The target is a MobA-like NTP transferase domain-containing protein from unclassified Euryarchaeota: MMIMTTYVILAGGKSSRMKQDKSMMKRGTNRIYQLCKSMGKSSIITLCGDESRIDFFEGEVWPDPTGLRGALDVIKWCFNNIEDRIQLIPCDAFNLEKEALRWLDTFDNATPVDYLGNRQPLLSVISDKEKIDFSANDIRGLFSNIPSVVNEKIAGQFNNFNTEDDLSKLGQSSS

The starting binder is a nanobody: QVQLVESGGGLVQPGRSLRLSCAASGYNVGRRYTAWYRQAPGKQRELVASIIGGDSIKYADSVKGRFTISRDNGKNTVYLQMNSLKPEDTAVYYCNVGSNLYWGQGTQVTVSS

The predicted pose of the binder on its target:
């Protein structure tokens, strides 16, 4: 039986729960959605956080499950409730392109490393849910058993938008 | 093609019950987001109840304790059991799957003496 991949776009981050800069988050998430569609045969789910944000996004959109707080709990819930292989993608992955997603497709379980040398757990691809550390108290710990993967040619595509200070020091890539 | 067929609406007296059904085809309702919304004349569409995953359920405050959302994955069908109906529950009720993705055509519920 073929393994299906579900792309889970994380659009319920800390600033989006406060609904700051709705225009930037909407455009960033919609770009990621179109990028995922370009991959073809996979399902795409956008996690929007608060249900008031459902109408911001295209395609299949899920609000946070009732009673869960913060990204850690929501991501743990996703691994328990989506049976497919999961590719996580944060909405602030503005440097992400199709080449990086195709590369990540070659792994069963992986956390990519960005060009600053940092693991990017929110860009992890997971086939084997038993490798997830559900006892962890932070997102880094959740993926502590997942191997790091490095591709220096495309590492810039894994930049974390929420690290604006780091990007400013190194010169931001333009979209 | 995804199709959602609602049924079970009608005219009932206050205090009575109705059960709405939404039979889905072309979309597996399983653990995915499914919901009932309603729209009364002159008002915006509002969430009534939603279910996601195994048992993460949410209700509007105005229906909590009176309405129950459920689903039968074997029949690929979502239900809304509406008890103790009130005139303010009068609306067109819509089945929704995937939030922005698919909507049924609606079923009228009228609560009147």
């Amino acid at each position: 039986m073929m393994i299906m991949t579900t792309y889970v776009i994380l659009a319920g981050g800390k600033s989006s729960r406060m609904k700051q800069d709705k225009s930037m988050m909407k455009r960033g998430t919609n770009r990621i959605y179109q990028l995922c569609k370009s991959m073809g045969k996979s399902s795409i789910i956008t996690l929007c956080g608060d249900e008031s944000r459902i109408d911001f996004f295209e395609g299949e959109v899920w609000p946070d499950p009732t009673g869960l707080r913060g990204a850690l709990d929501v991501i743990k819930w996703c691994f328990n409730n989506i049976e497919d292989r999961i590719q996580l993608i944060p909405c602030d992955a503005f440097n992400l392109e199709k080449e990086a997603l195709r590369w990540l497709d070659t792994f069963d379980n992986a956390t990519p490393v960005d060009y600053l040398g940092n693991r990017q757990p929110l860009l992890s691809v997971i086939s084997d849910k038993e490798k997830i550390d559900f006892s962890a108290n932070d997102i880094r710990g959740l993926f502590s058993n997942i191997p790091s993967v490095v591709n220096e040619k495309i590492a810039g595509q894994f930049n974390n938008f929420n690290t604006e200070d780091d990007l400013s020091k190194l010169g931001q890539s333009s979209s | 093609q995804v199709q959602l067929v609602e049924s079970g609406g009608g005219l009932v007296q206050p205090g009575r019950s109705l059960r709405l059904s939404c039979a889905a085809s072309g979309y597996n309702v399983g653990r995915r987001y499914t919901a009932w919304y309603r729209q009364a004349p002159g008002k915006q569409r509002e969430l009534v109840a939603s279910i996601i995953g195994g048992d993460s359920i949410k209700y509007a405050d105005s229906v909590k304790g009176r309405f129950t959302i459920s689903r039968d994955n074997g029949k690929n069908t979502v239900y809304l059991q509406m008890n103790s109906l009130k005139p303010e529950d009068t609306a067109v009720y819509y089945c929704n799957v995937g939030s922005n993705l698919y909507w049924g055509q609606g079923t009228q519920v009228t609560v009147s003496s």

The site centres on the target loop from Gly59 to Thr66, flanked by helical residues including Glu51, Ile54, Asp55, Trp77 and Asn81. Numbering is sequential along each chain and follows no antibody scheme. All structures here are computed models, and all outcomes are predictions rather than measurements. Each candidate changes binder residues in the parent sequence, the best design so far.

## Candidate 1

Problem: Arg31 in CDR1 hydrogen-bonds to target Asn81, and Ile52 in CDR2 rests against target Trp62 and Trp77. What do Arg31Leu and Ile52Trp do together?

Solution: They give a predicted gain, and both are carried forward. Leu31 still touches target Asn81, without the hydrogen bond. Trp52 keeps both tryptophan contacts and adds packing and a hydrogen bond to the backbone at target Pro63. An indole offers a broad face and a donor that isoleucine lacks, which may explain the gain, though neither change is tested alone.

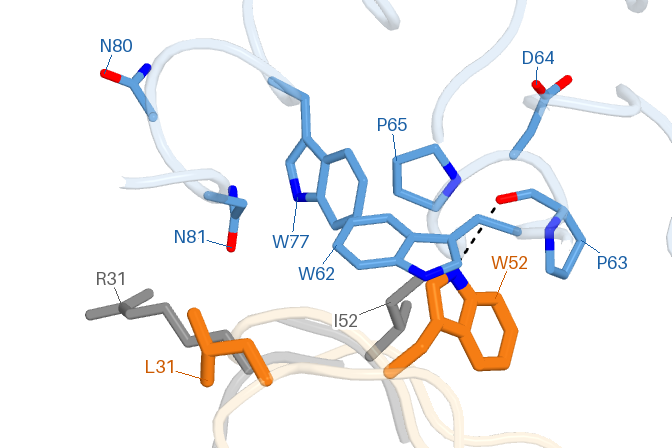
Ile52Trp and Arg31Leu, with old side chains gray, new ones orange and target residues, including Trp62, Pro63, Trp77 and Asn81, blue. Each close-up shows one of several predicted models, with close polar atoms joined by dashes; the text follows the consensus of the predictions, so the two can differ.

## Candidate 2

Problem: Asp55 in CDR2 only grazes target Trp77. How does Asp55Phe fare?

Solution: It underperforms in silico and is dropped. Phe55 merely brushes target Asn81, so the change probably leaves a hydrophobic ring exposed where a charge was comfortable.

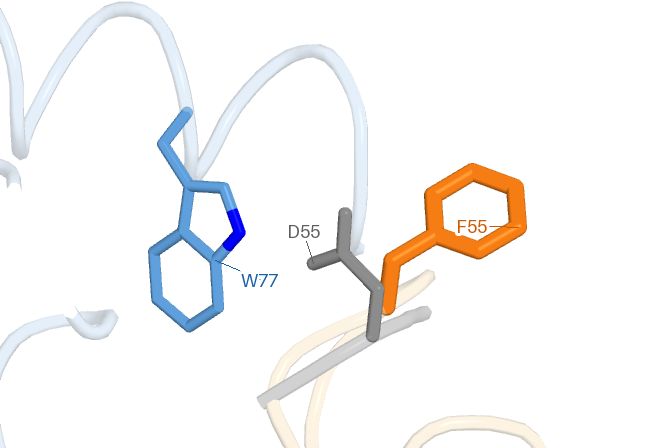
Asp55Phe beside target Trp77.

## Candidate 3

Problem: Thr34 in CDR1 has no steady target contact, while Trp52 engages target Trp62, Pro63 and Trp77. What follows from Thr34Leu with Trp52Ile?

Solution: The predicted loss is large, and the parent sequence stays. Leu34 finds no steady partner either, and Ile52 keeps the target tryptophans but loses Pro63. That lost contact is a plausible cause, although Leu34 could also disturb its own loop.

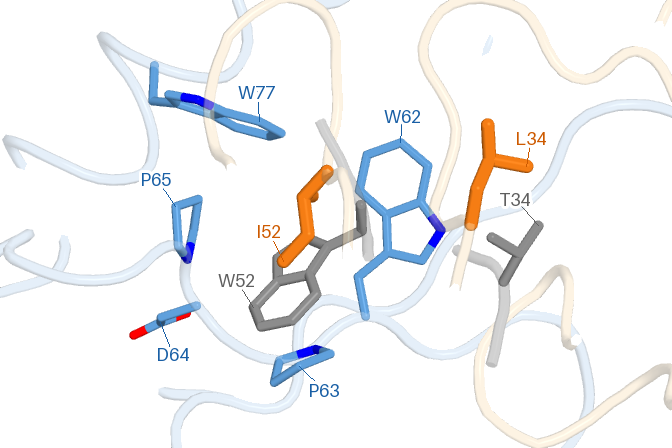
Trp52Ile and Thr34Leu with target Trp62, Pro63 and Trp77.

## Candidate 4

Problem: Tyr33 in CDR1 lies against target Ile54 and Pro63. Asn100 in CDR3 hydrogen-bonds to the target backbone at Ile54, Phe57 and Gly59. What is expected of Tyr33Lys with Asn100Met?

Solution: The pair is predicted to be severely damaging and is discarded. No reliable binding arrangement emerges. Losing the ring's packing or the amide's hydrogen bonds could be responsible.

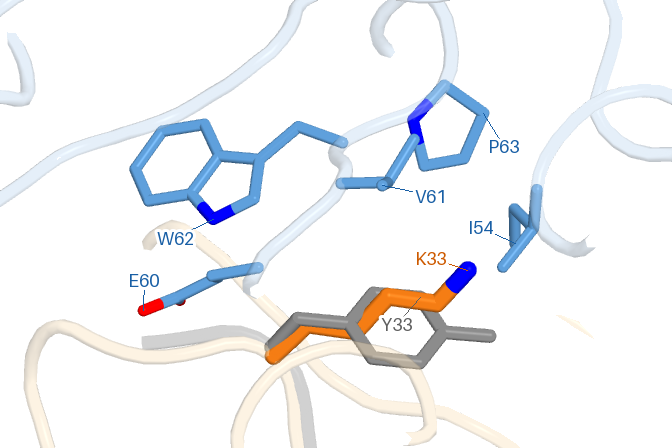
Tyr33Lys laid onto the parent's pose, near target Ile54, Glu60 and Pro63.

## Candidate 5

Problem: Besides its ring contacts, Tyr33 bonds through its backbone to target Glu60, while Ile57 in CDR2 skims target Thr66. How do Tyr33Val and Ile57Gln perform?

Solution: They underperform badly in silico and are not kept. The binder cannot be placed with confidence. Valine may be too short to stand in for the ring, though Gln57 could contribute.

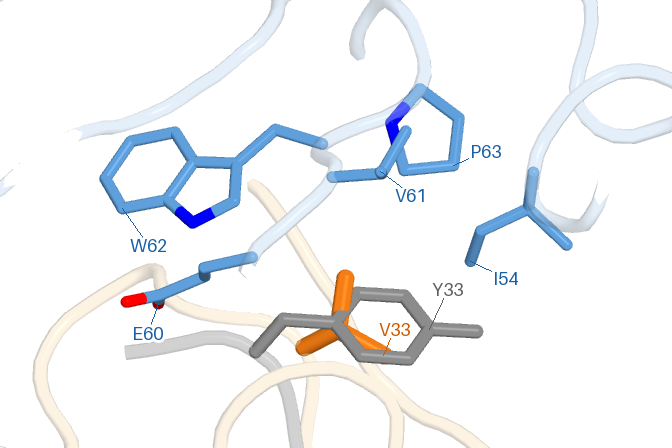
Tyr33Val near target Ile54, Glu60 and Pro63.

## Candidate 6

Problem: Gly53 in CDR2 sits at the edge of contact with target Trp77 and Asn81. What does Gly53Met bring?

Solution: It brings a predicted loss, so glycine stays. Met53 packs against target Trp62 and Trp77, but backbone hydrogen bonds disappear between binder Gly54 and target Asn81, and between binder Asn100 and target Gly59. The added bulk seems to shift the binder at a cost greater than the new packing repays.

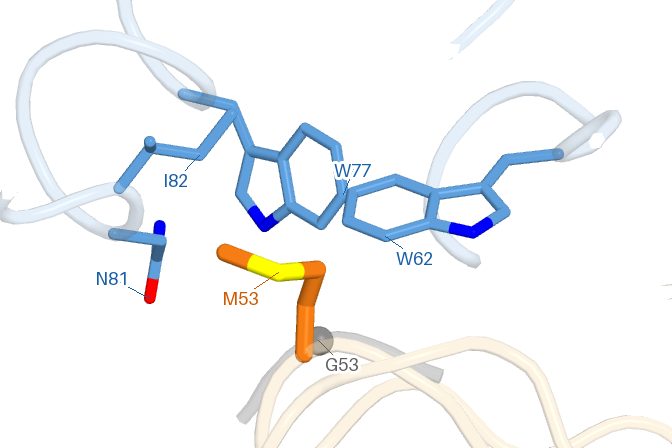
Gly53Met with target Trp62, Trp77 and Asn81.

## Candidate 7

Problem: In CDR2, Trp52 and Ser56 hydrogen-bond to the target backbone at Pro63 and Thr66, respectively. What happens with Trp52Ile and Ser56Thr?

Solution: The combination is predicted to be strongly deleterious and is set aside. The modelled complex is too uncertain to read contacts from. Isoleucine cannot supply the indole's hydrogen bond, a possible cause, but threonine's share is unknown.

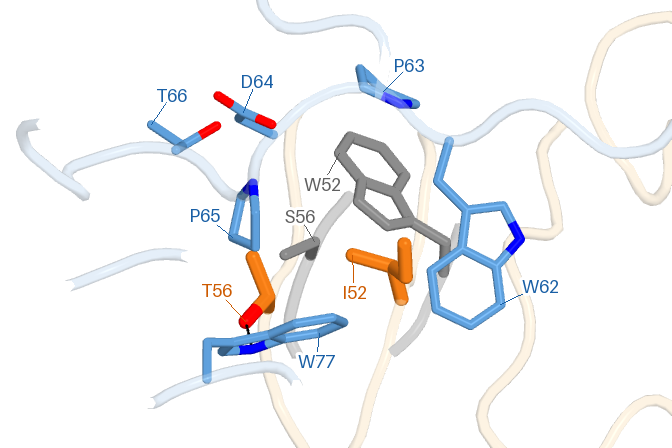
Trp52Ile and Ser56Thr near target Pro63, Thr66 and Trp77.

## Candidate 8

Problem: Ser50 in CDR2 lightly touches target Glu51. What is the effect of Ser50Lys?

Solution: A large predicted loss rules it out, and no dependable pose is found. Lysine could in principle pair with the glutamate, but its long chain may not fit where serine sits.

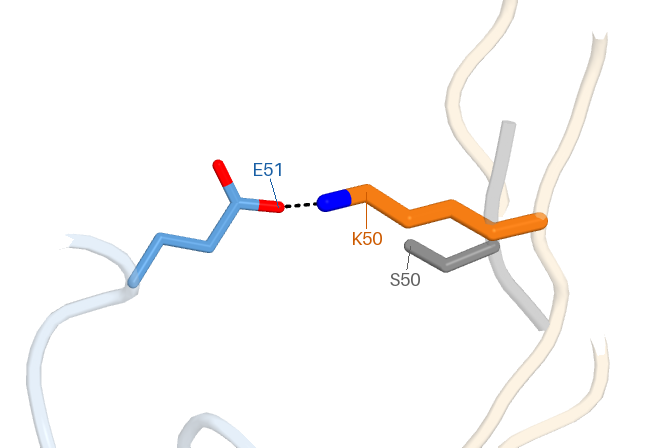
Ser50Lys beside target Glu51.

## Candidate 9

Problem: Arg32 in CDR1 forms a salt bridge with target Glu60 and a hydrogen bond to target Ser43, while Asn100 bonds to the target backbone. How do Arg32Asn and Asn100Tyr fare?

Solution: They underperform the parent sequence by a wide margin in silico and are dropped. The binder's placement is unresolved. Asn32 has no charge for the salt bridge, and Tyr100 may be too bulky to lie against the target backbone; either could matter.

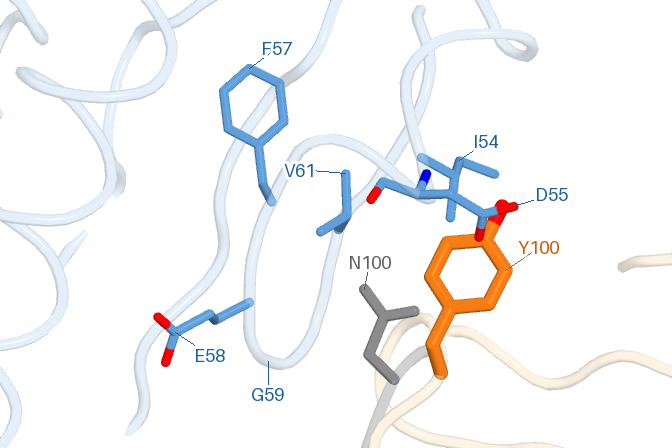
Asn100Tyr laid onto the parent's pose, near target Ile54, Phe57 and Gly59.

## Candidate 10

Problem: Ser99 in CDR3 contacts target Glu60 and hydrogen-bonds to the backbone of target Val61, as Trp52 does to target Pro63. What comes of Trp52Ile with Ser99Asn?

Solution: The pair is predicted to be highly damaging, leaving the parent sequence in place. No convincing complex forms in the model. The missing indole is again a suspect, and asparagine may also crowd CDR3.

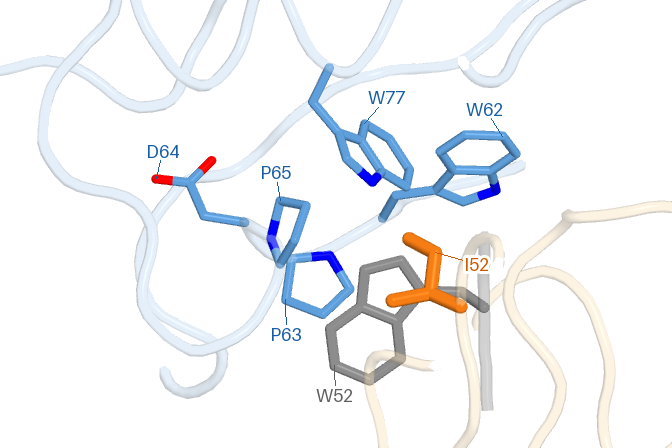
Trp52Ile with target Trp62, Pro63 and Trp77.

## Candidate 11

Problem: Ser56 bonds to the backbone of target Thr66, and Lys58 in CDR2 forms a salt bridge with target Glu51. What do Ser56Asp and Lys58Arg yield?

Solution: The result is a predicted loss, and neither is kept. Arg58 preserves the salt bridge, while Asp56 adds packing against target Pro65 and Thr66 and further hydrogen bonding to the latter. Elsewhere, binder Trp52 gains target Glu51 and Asp64 but leaves Trp62, and binder Arg32 and Tyr33 lose hydrogen bonds. This rearrangement may outweigh the local additions.

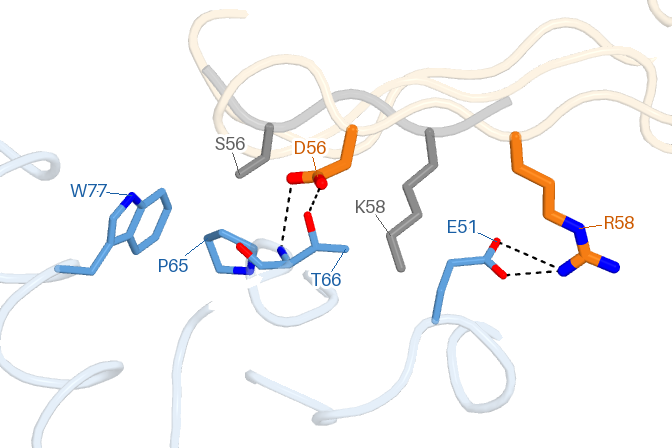
Ser56Asp and Lys58Arg near target Glu51, Pro65 and Thr66.

## Candidate 12

Problem: Gly98 in CDR3 just reaches target Gly59 and Glu60, while Trp52 lies against target Trp62, Pro63 and Trp77. How does Trp52Ile with Gly98Asn compare?

Solution: It underperforms heavily in silico and is discarded. Asn98 packs against target Glu60 and bonds to its backbone, but binder Arg32 loses its packing there and binder Tyr33 its hydrogen bond. Ile52 also gives up target Pro63. The new contact apparently cannot offset these losses.

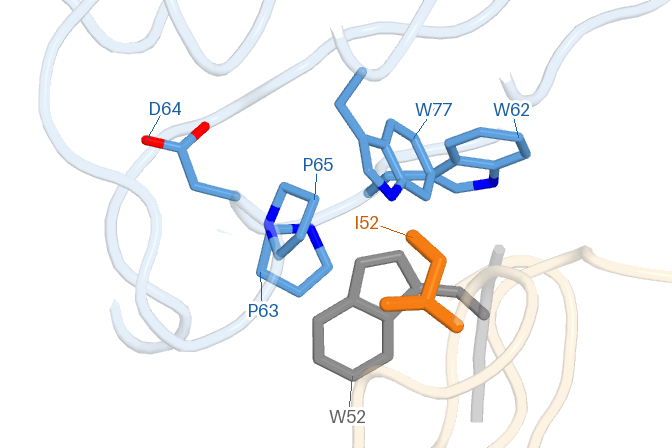
Trp52Ile beside target Trp62 through Pro65 and Trp77.

## Candidate 13

Problem: Ser99 rests against target Glu60 and Val61, bonding to the latter's backbone. What does Ser99Gly do?

Solution: It is predicted to be beneficial and enters the parent sequence. Gly99 only grazes target Ile54 and Val61. Among other shifts, binder Arg32 trades target Ser43 for Trp62, and binder Tyr33 trades its bond to target Glu60 for one to Glu51. The local contacts do not explain the gain; perhaps a smaller, more flexible residue lets the loops settle better.

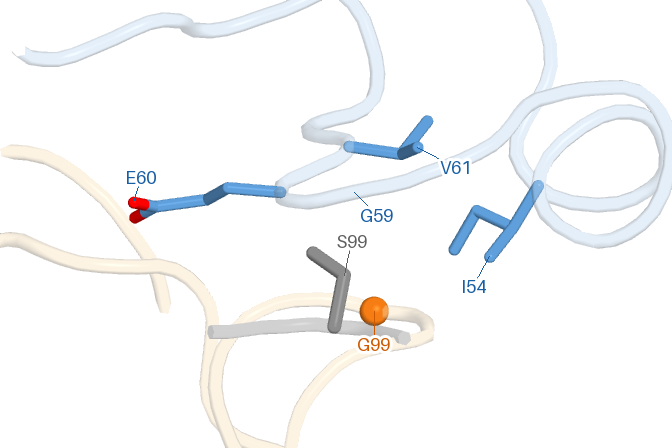
Ser99Gly with target Ile54, Glu60 and Val61.

## Candidate 14

Problem: Gly99 makes only faint contact with target Ile54 and Val61. What follows from Gly99Lys?

Solution: A large predicted loss follows, so glycine remains. Lys99 packs against target Ile54 and forms a salt bridge with target Asp55. However, binder Trp52 loses target Asp64 and Trp77, and binder framework residue Leu47 loses target Glu51. A long side chain here probably levers other parts of the interface apart.

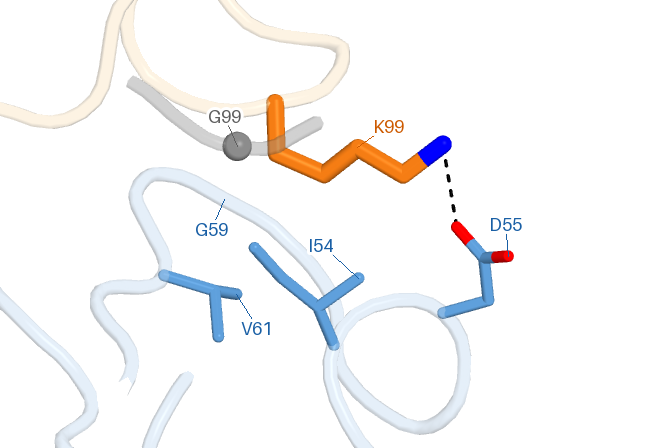
Gly99Lys near target Ile54, Asp55 and Val61.

## Candidate 15

Problem: Arg32 pairs with target Glu60 and leans on target Trp62, while Leu101 in CDR3 covers target Gly59 and Glu60. What is expected of Arg32Tyr with Leu101Ile?

Solution: They are predicted to be severely deleterious and are rejected. The model offers no trustworthy pose. Removing the positive charge beside target Glu60 is a likely factor, though isoleucine's different branching cannot be excluded.

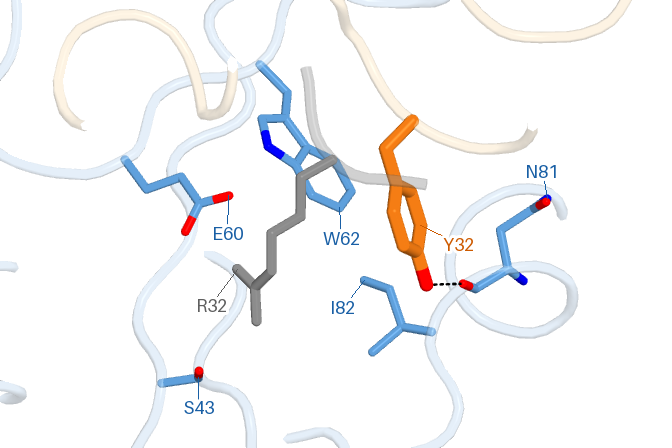
Arg32Tyr with target Ser43, Glu60 and Trp62.

## Candidate 16

Problem: Ser50 now hydrogen-bonds to target Glu51, and Gly98 bonds backbone to backbone with target Val61. How do Ser50Ala and Gly98Asn perform?

Solution: The predicted loss is large, and the parent sequence stands. The binding geometry is uncertain. Alanine lacks serine's hydroxyl, and asparagine may obstruct the close backbone approach, but the two effects cannot be separated.

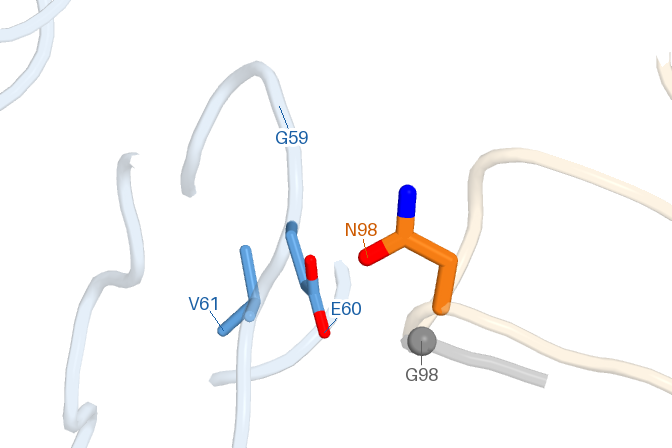
Gly98Asn beside target Gly59, Glu60 and Val61.

## Candidate 17

Problem: Leu31 touches target Asn81, and Leu101 sits against target Gly59 and Glu60. What results from Leu31Tyr with Leu101Glu?

Solution: The pair is predicted to be very damaging and is not retained. Tyr31 spreads over target Trp62, Asn81 and Ile82. Glu101 keeps leucine's contacts and bonds to the backbone of target Glu60, where binder Arg32 loses its packing. Repulsion between the neighbouring glutamates may outweigh the added contacts, although Tyr31 may share the blame.

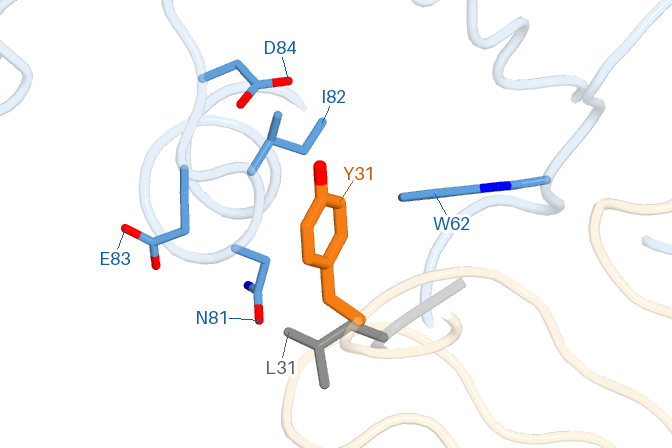
Leu31Tyr near target Trp62, Asn81 and Ile82.

## Candidate 18

Problem: Gly54 in CDR2 bonds through its backbone to target Asn81, and Ile57 brushes target Thr66. How do Gly54Asp and Ile57Thr fare?

Solution: The candidate outperforms the parent sequence in silico, and both changes are kept. Asp54 hydrogen-bonds to target Trp77 and packs against it and Asn81, while Thr57 remains marginal. Binder Gly99 gains a backbone bond with target Val61, though binder Leu31 and Tyr33 lose target Asn81 and Glu51, respectively. A carboxylate suits the target indole's donor and may explain the gain, but neither change is isolated.

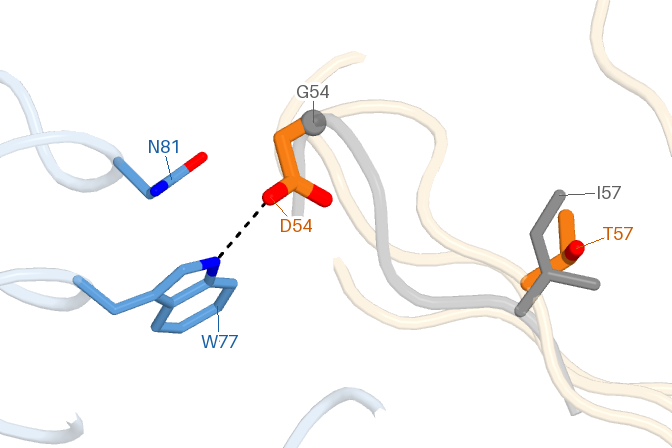
Gly54Asp and Ile57Thr with target Trp77 and Asn81.

## What the predictions favor

The best design carries Arg31Leu, Ile52Trp, Gly54Asp, Ile57Thr and Ser99Gly. It far outperforms the start in silico, and its interface is modelled with confidence.

Its sequence is: QVQLVESGGGLVQPGRSLRLSCAASGYNVGLRYTAWYRQAPGKQRELVASIWGDDSTKYADSVKGRFTISRDNGKNTVYLQMNSLKPEDTAVYYCNVGGNLYWGQGTQVTVSS

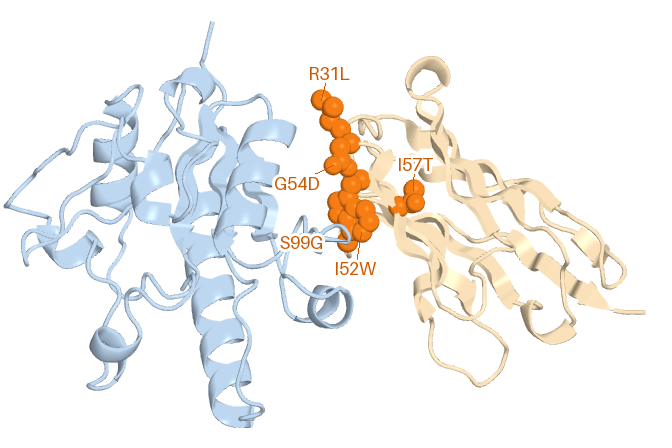
The whole final complex, with the target pale blue, the binder pale orange and side chains that differ from the start as orange spheres.

The predictions favor aromatic binder residues along the target's central loop: Trp52 against target Pro63 through Pro65 and Trp77, and Tyr33 against target Ile54, Trp62 and Pro63. Around them, positive Arg32 and Lys58 pair with target Glu60 and Glu51, Tyr27 hydrogen-bonds to target Glu60, and Asp54 accepts a hydrogen bond from target Trp77. In CDR3, Gly98 and Gly99 bring the binder backbone up to target Val61, polar Asn100 bonds to target Asp55, and nonpolar Leu101 covers target Gly59 and Glu60. Many of these preferences rest on paired changes or modelled contacts alone.

Single changes argue against lysine at binder positions 50 and 99, methionine at 53 and phenylalanine at 55. Paired changes suggest keeping Arg32, Tyr33 and Trp52 and avoiding an acid at 101. Above all, the predictions favor small residues where the binder approaches closely, even when a larger one would add a contact of its own.